Researcher: A cysteine sits among leucines and valines on the surface of our target, an anti-sigma factor antagonist from Actinomycetota. The binder is a 69-residue miniprotein with three helices.

The target sequence is: MKDRIAEFAFEREGDVLVAKLAGEIDGSNASELRVALAERFPSAASALVLDLSEVAYLDSAGIQLLFGLGRRLAARRQAIRLVVPEGALVRRVLELCAVEAVAPIDGDLGDSLRALASPSN

The starting binder is: SAESLLELLGKIFRYFFEKNPELAEIVLEYVTAFLRPASEEDHRKRVKDLIEYLKKKDPDFEEAVKKMQ

A model of the two together, with the target as the first chain:
Amino acid sequence: MKDRIAEFAFEREGDVLVAKLAGEIDGSNASELRVALAERFPSAASALVLDLSEVAYLDSAGIQLLFGLGRRLAARRQAIRLVVPEGALVRRVLELCAVEAVAPIDGDLGDSLRALASPSN
Amino acid sequence: SAESLLELLGKIFRYFFEKNPELAEIVLEYVTAFLRPASEEDHRKRVKDLIEYLKKKDPDFEEAVKKMQ
């Protein structure tokens, strides 16, 4: 395939689906990624963690995907968290666009999993 | 600086986020362009062009953007 499509891997951590993405997310592949997440994210799951630590680029379609996921999961009372390393330019862009309003951002996967496992939060 | 331009774009995006989602989407394209390599001069020209476009689309924007700077 010649098009840049985000590679992703899925792992279950109890009731949490972890999706690790790599590469670029843009208008050429955002719809395919949305479908792939919908196919893998069970309705009974408590949360989705999107690990973006290997994502080098998102355009407006990629950012809109994140907004859409955050709003959809919130409406179903399912949690979402993003993993984006501290200091990454992608993180700065997401923060400026207020993505944290619909999907909290953590520095690594361990932090996201701890946040989801802590009922006192 | 490039960071100052990006911060300004973030303010512009938040200004339109609720007010005009269609314009906010356009601003978002300029924000994400910072994820690609470019000179500060190129980024500055893009931001200038965006601001002039938005002034034509939103009668309140010229005053609003003065306050952001």
């Amino acid at each position: 395939m010649k098009d840049r499509i985000a590679e992703f891997a899925f792992e279950r951590e109890g009731d949490v689906l972890v999706a690790k993405l790599a590469g670029e997310i843009d208008g050429s592949n955002a719809s395919e990624l949305r479908v792939a997440l919908a196919e893998r994210f069970p309705s009974a799951a408590s949360a989705l963690v999107l690990d973006l630590s290997e994502v080098a680029y998102l355009d407006s379609a990629g950012i809109q995907l994140l907004f859409g996921l955050g709003r959809r999961l919130a409406a179903r009372r399912q949690a979402i968290r993003l993993v984006v390393p501290e200091g990454a330019l992608v993180r700065r862009v997401l923060e400026l666009c207020a993505v944290e309003a619909v999907a909290p951002i953590d520095g690594d996967l361990g932090d996201s999993l701890r946040a989801l496992a802590s009922p006192s939060n | 600086s490039a960071e100052s331009l990006l911060e300004l774009l973030g303010k512009i995006f938040r200004y339109f986020f609720e007010k005009n989602p269609e314009l906010a989407e356009i601003v978002l394209e300029y924000v994400t362009a910072f994820l690609r390599p470019a000179s500060e001069e190129d980024h500055r020209k893009r931001v200038k062009d965006l601001i002039e476009y938005l002034k034509k689309k939103d009668p309140d924007f010229e005053e609003a953007v003065k306050k952001m700077q």

Modeller: All the structures and outcomes here are computed predictions, with nothing measured experimentally. Each design is compared with the working design, the best so far.

Researcher: What do R14W and E25Q do? In helix 1, R14 hydrogen-bonds to the backbone of target L96; in helix 2, E25 grazes target Q64.

Modeller: Predicted affinity is lower, so neither is kept. W14 retains the hydrogen bond and rests against target C97 and A98, but binder F13 and L28 both lose C97. The large ring may displace more useful packing.

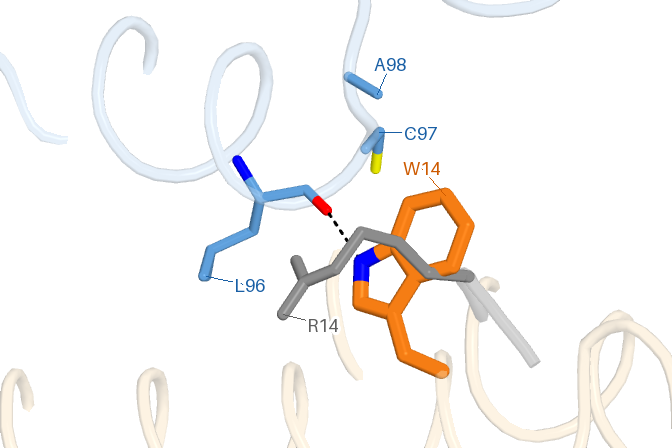
R14W beside target L96, C97 and A98, with the old side chain gray, the new one orange and target residues blue. In every panel, a dashed line is a polar contact in that particular model; some don't hold up in repeat predictions, and the text doesn't count them.

Researcher: And L6V with G10F? Both sit in helix 1, where L6 lies against target L96 and G10 just reaches it.

Modeller: Predicted affinity is far lower, and the binder cannot be placed reliably. Shortening one side chain while adding a ring a turn away may spoil the fit around target L96. Both are dropped.

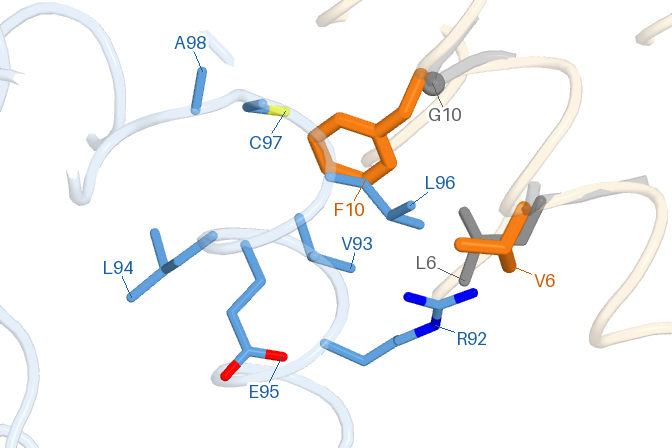
G10F and L6V laid onto the earlier pose, with target R92 through A98.

Researcher: What about F34E and L35G in helix 2? F34 brushes target L89, while L35 nestles among target Y57, L58, L89, V90 and V93.

Modeller: The pair gives much lower predicted affinity and is set aside. No dependable pose emerges. Glycine would leave that hydrophobic patch unfilled and could loosen the helix, though the added charge may also matter.

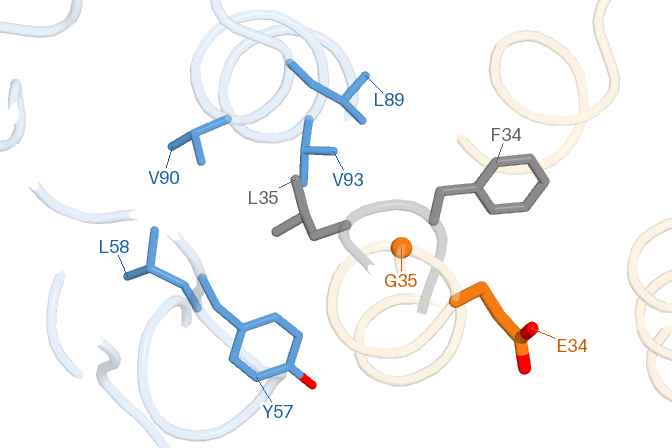
L35G and F34E laid onto the earlier pose, with target Y57, L58, L89, V90 and V93.

Researcher: And T32Y with R36F? T32 in helix 2 contacts target L58 and D59. R36, in the following loop, forms a salt bridge with target E24, leans on Y57 and lies near the like-charged R4.

Modeller: Predicted affinity is lower, so the starting binder stays. Y32 meets target Y57, L89 and V93 and hydrogen-bonds to the L58 backbone, while F36 only skims L89. The binder shifts, gaining contacts along helix 1 but losing some along helix 2. Added bulk or the missing salt bridge could be responsible.

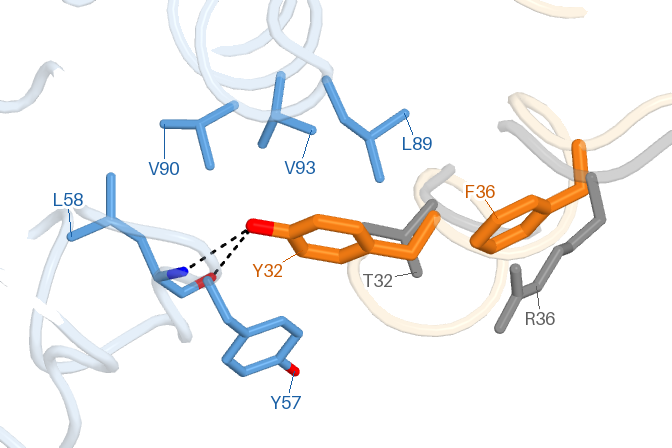
T32Y and R36F, with the old binder laid onto the new pose, near target Y57, L58, L89, V90 and V93.

Researcher: How do F13R and R14L fare? F13 in helix 1 covers target C97, and R14 bonds to the target's L96 backbone.

Modeller: They lower predicted affinity and are dropped. R13 hardly reaches target L96 and C97, and L14 has no persistent contact, although binder E3 gains packing against target R92. A charged side chain probably suits the nonpolar surface at C97 less than a ring does.

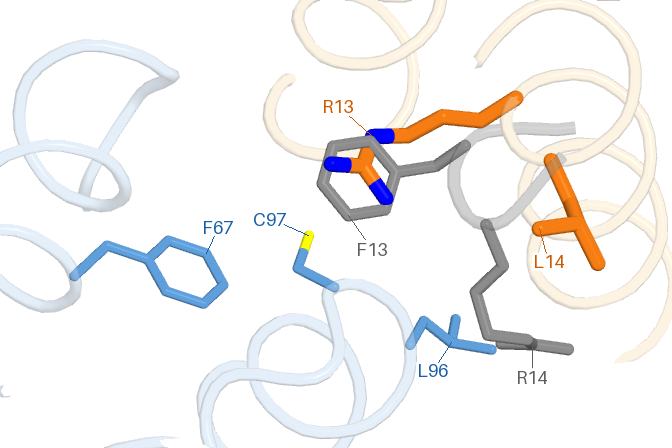
F13R and R14L near target F67, L96 and C97.

Researcher: What about R14L, E29Q and L54A? R14 has that backbone bond, E29 in helix 2 grazes target S60, and L54 in helix 3 makes no lasting target contact.

Modeller: Predicted affinity is higher, and this becomes the working design. L14 lightly touches target L96, C97 and A98, and Q29 still grazes S60. Elsewhere, binder L6 gains target V93, and binder E25 hydrogen-bonds to target S60. The benefit may be indirect, through better seating of the helices, and no single change can take the credit.

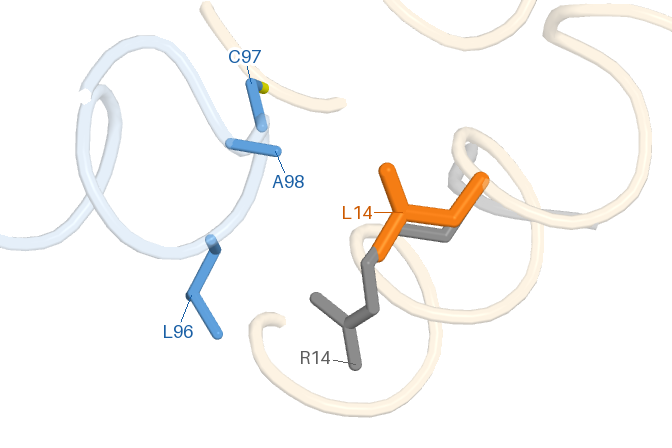
R14L beside target L96, C97 and A98.

Researcher: And F17Q with E41A? F17 in helix 1 skims target F67; E41 in helix 3 has no regular partner on the target.

Modeller: This design has higher predicted affinity, so both changes join the working design. Q17 skims target F67 too, and A41 finds no partner. These contacts do not explain the gain.

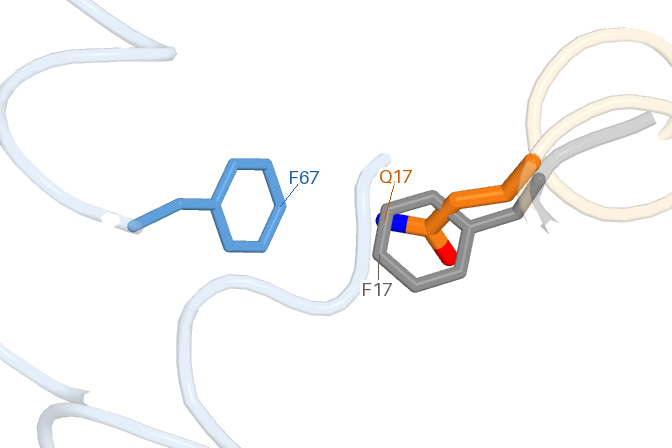
F17Q beside target F67.

Researcher: What do Q17Y and Q29H do? The glutamines make marginal contact with target F67 and S60, respectively.

Modeller: Predicted affinity comes out lower, and both glutamines stay. Y17 only brushes target F67 and R71. H29 hydrogen-bonds to target S60, but binder T32 loses the contact with target I63 that it has in the working design. The new bond may not repay that lost packing.

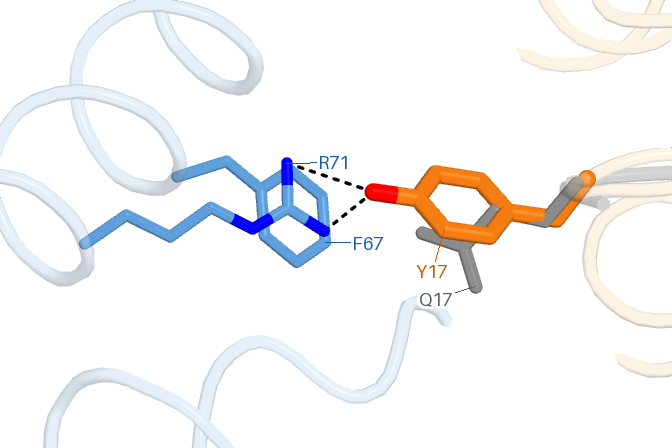
Q17Y near target F67 and R71.

Researcher: How about E3R and E7N in helix 1? Both glutamates form salt bridges with target R92, and E7 also rests on target L96.

Modeller: Predicted affinity is lower, so the glutamates remain. N7 manages a hydrogen bond to target R92, but R3 puts a positive charge beside it. Trading charge attraction for repulsion is the likely cost.

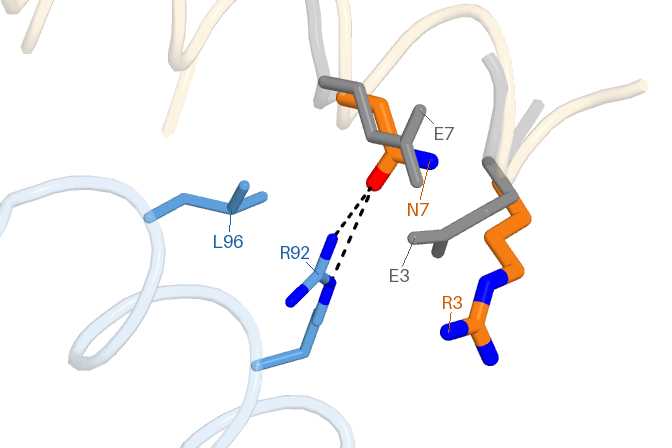
E7N and E3R near target R92 and L96.

Researcher: And Q17F with Q29E, restoring the starting residues where the glutamines graze target F67 and S60?

Modeller: The reversal lowers predicted affinity and is not kept. Those light contacts persist, and binder R36 is no longer close to target R4, but binder E25 loses its hydrogen bonds to target S60 and Q64. Perhaps E29, a turn away, repels E25 out of position, though F17 may contribute.

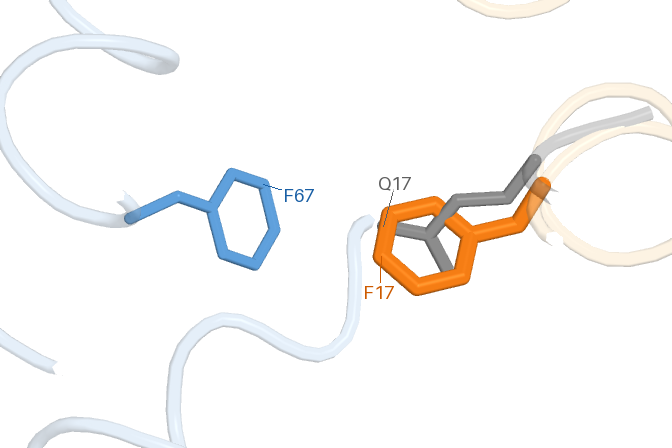
Q17F beside target F67.

Researcher: What about E7L, Q29N and T32F? E7 engages target R92 and L96, Q29 grazes target S60, and T32 fits against target L58, D59 and I63.

Modeller: Predicted affinity is far lower, and all three are dropped. F32 spreads across target Y57 through S60, I63 and V93, while L7 and N29 have no sustained contact. Helix 1 trades partners, with binder L6 leaving target V93 and L96 for R92. The ring may wedge the binder out of position, compounding the lost salt bridge.

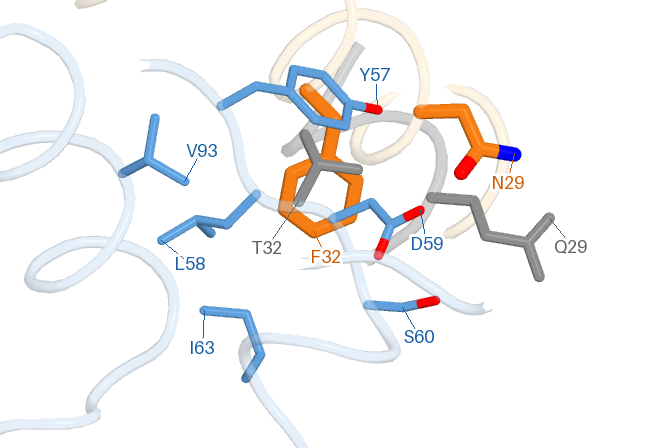
T32F and Q29N near target Y57 through S60, I63 and V93.

Researcher: And L14Y with T32N? L14 brushes target L96 through A98, and T32 sits against target L58, D59 and I63.

Modeller: That gives much lower predicted affinity, so neither is carried forward. The pose is too uncertain to read contacts from. Asparagine lacks threonine's methyl group and may fit less snugly, but its effect cannot be separated from the tyrosine's.

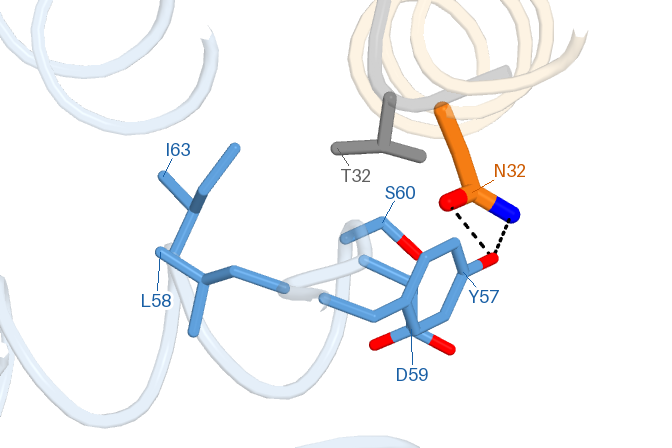
T32N near target Y57 through S60 and I63.

Researcher: What if L14Y comes with L28I? L14 has those same light contacts, and L28 in helix 2 lies against target S60, I63 and Q64.

Modeller: Again predicted affinity is far lower, and the working design stands. Y14 has no stable contact, and I28 swaps target Q64 for C97. Binder V31 gains target C97 too, but binder L6, E7 and F13 lose target V93, R92 and F67, respectively. Branching nearer the backbone at position 28 may alter how both helices sit.

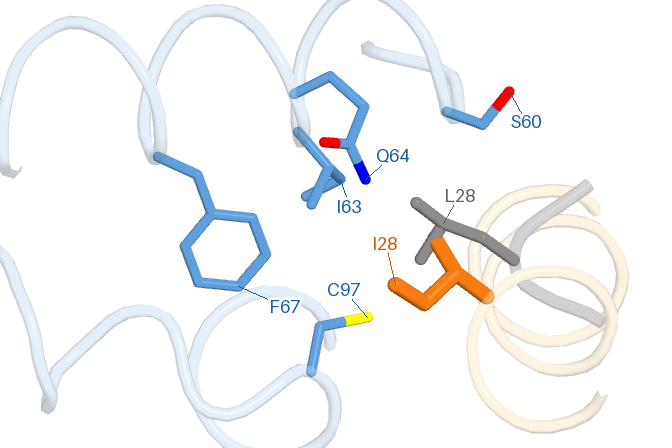
L28I near target S60, I63, Q64, F67 and C97.

Researcher: How do L14R and E25D fare? L14 skims target L96 through A98, and E25 hydrogen-bonds to target S60 and Q64.

Modeller: They leave predicted affinity much lower and are discarded. R14 recovers its bond to the target's L96 backbone, but D25 scarcely reaches S60 and Q64, and binder L6 loses target V93. Aspartate keeps the charge yet is probably too short for those hydrogen bonds.

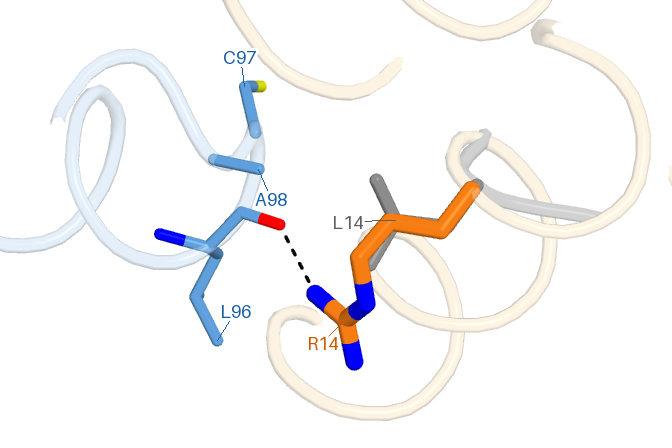
L14R beside target L96, C97 and A98.

Researcher: And E7D, L28F and L35V? E7 meets target R92 and L96, L28 meets target S60, I63 and Q64, and L35 fills the patch between target Y57 and V93.

Modeller: Predicted affinity is far lower, with no trustworthy pose, so none is kept. Each change preserves charge or hydrophobicity while altering size, which suggests that shape matters at one or more of these positions.

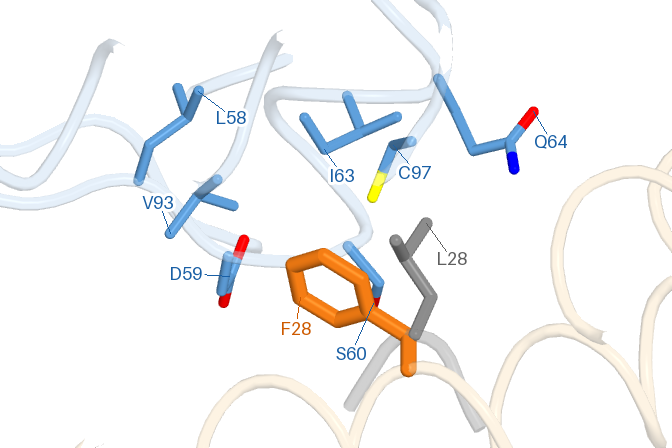
L28F near target L58, D59, S60, I63, Q64, V93 and C97.

Researcher: What about Q17L, E25Q and L35G? Q17 grazes target F67, E25 bonds to target S60 and Q64, and L35 occupies that hydrophobic patch.

Modeller: This design has far lower predicted affinity and is dropped. Its placement is unresolved, as in the earlier design containing L35G. Losing the leucine is the common suspect, although other changes accompany it both times.

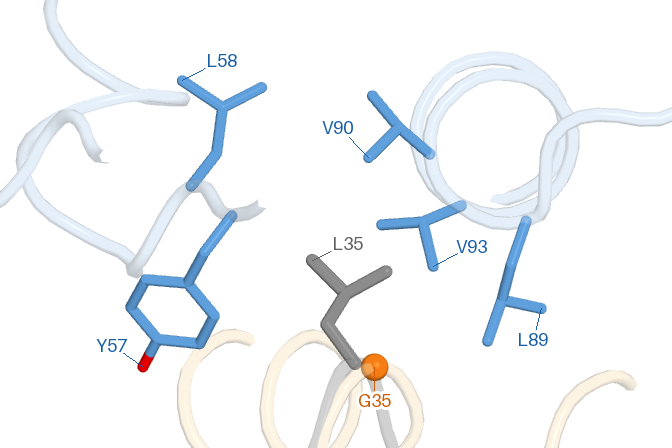
L35G laid onto the earlier pose, with target Y57, L58, L89, V90 and V93.

Researcher: And F13I with L35M? F13 spans target F67 and C97; L35 touches target Y57, L58, L89, V90 and V93.

Modeller: Predicted affinity is much lower, so F13 and L35 stay. M35 keeps those partners except L89, but I13 has no consistent contact. Binder L6, E25 and L28 also lose target V93, Q64 and I63, respectively. Isoleucine probably lacks the ring's reach, and flexible methionine may hold the patch less firmly.

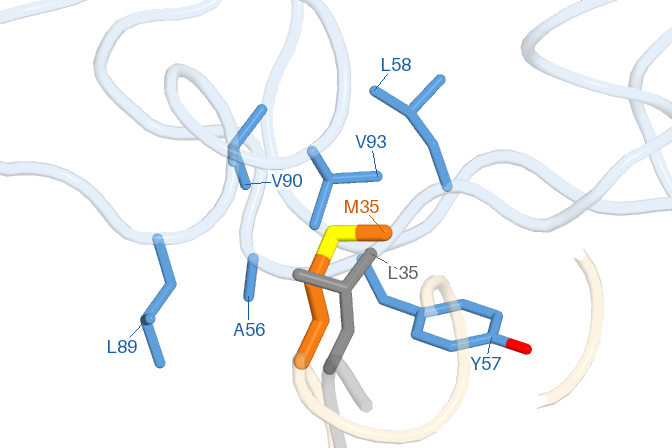
L35M near target A56, Y57, L58, L89, V90 and V93.

Researcher: What do L14V and L35N do? L14 brushes target L96 through A98, and L35 sits in the same patch.

Modeller: They give far lower predicted affinity and are not adopted. No reliable arrangement is found. Asparagine is close to leucine in shape, but burying its polar amide among nonpolar side chains would probably be costly.

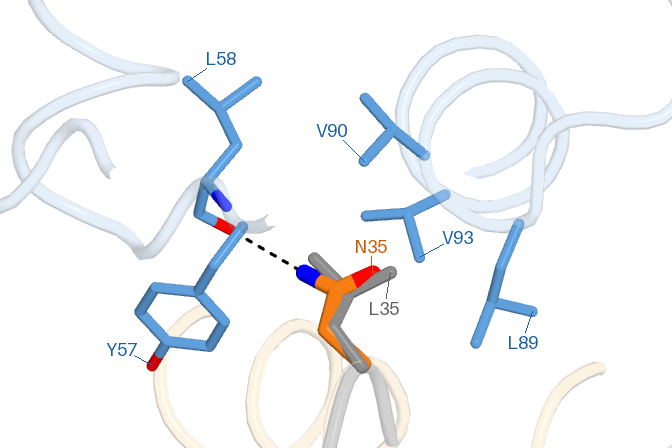
L35N near target Y57, L58, L89, V90 and V93.

Researcher: Which design is best overall?

Modeller: The working design, carrying R14L, F17Q, E29Q, E41A and L54A. Its predicted affinity is far higher than the starting binder's, and its interface is modelled with confidence.

Its sequence is: SAESLLELLGKIFLYFQEKNPELAEIVLQYVTAFLRPASEADHRKRVKDLIEYAKKKDPDFEEAVKKMQ

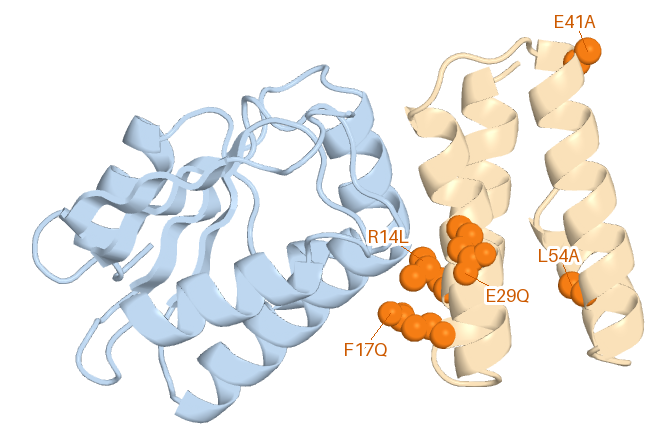
The whole final complex, with the target pale blue, the binder pale orange and side chains that differ from the start as orange spheres.

Researcher: So what does this target want from a binder?

Modeller: The predictions favor a closely fitted hydrophobic core. That means leucine at binder position 35 for the patch around target Y57 and V93, leucine at 28 against target I63, and phenylalanine at 13 across target F67 and C97. Binder L6 and V31 cover target V93, and a compact threonine suits position 32.

Around that core, they favor glutamates at binder positions 3 and 7 for target R92, a glutamate at 25 long enough to reach target S60 and Q64, and arginine at 36 for target E24. The predicted gains come from changes at the rim or outside the interface, including leucine at 14 and glutamines at 17 and 29.

Because the changes come in groups, each preference is an inference. On that basis, the predictions argue against small or polar residues at binder position 35, aromatic bulk at 32, reshaping 28, removing the ring at 13, and placing positive charge beside target R92.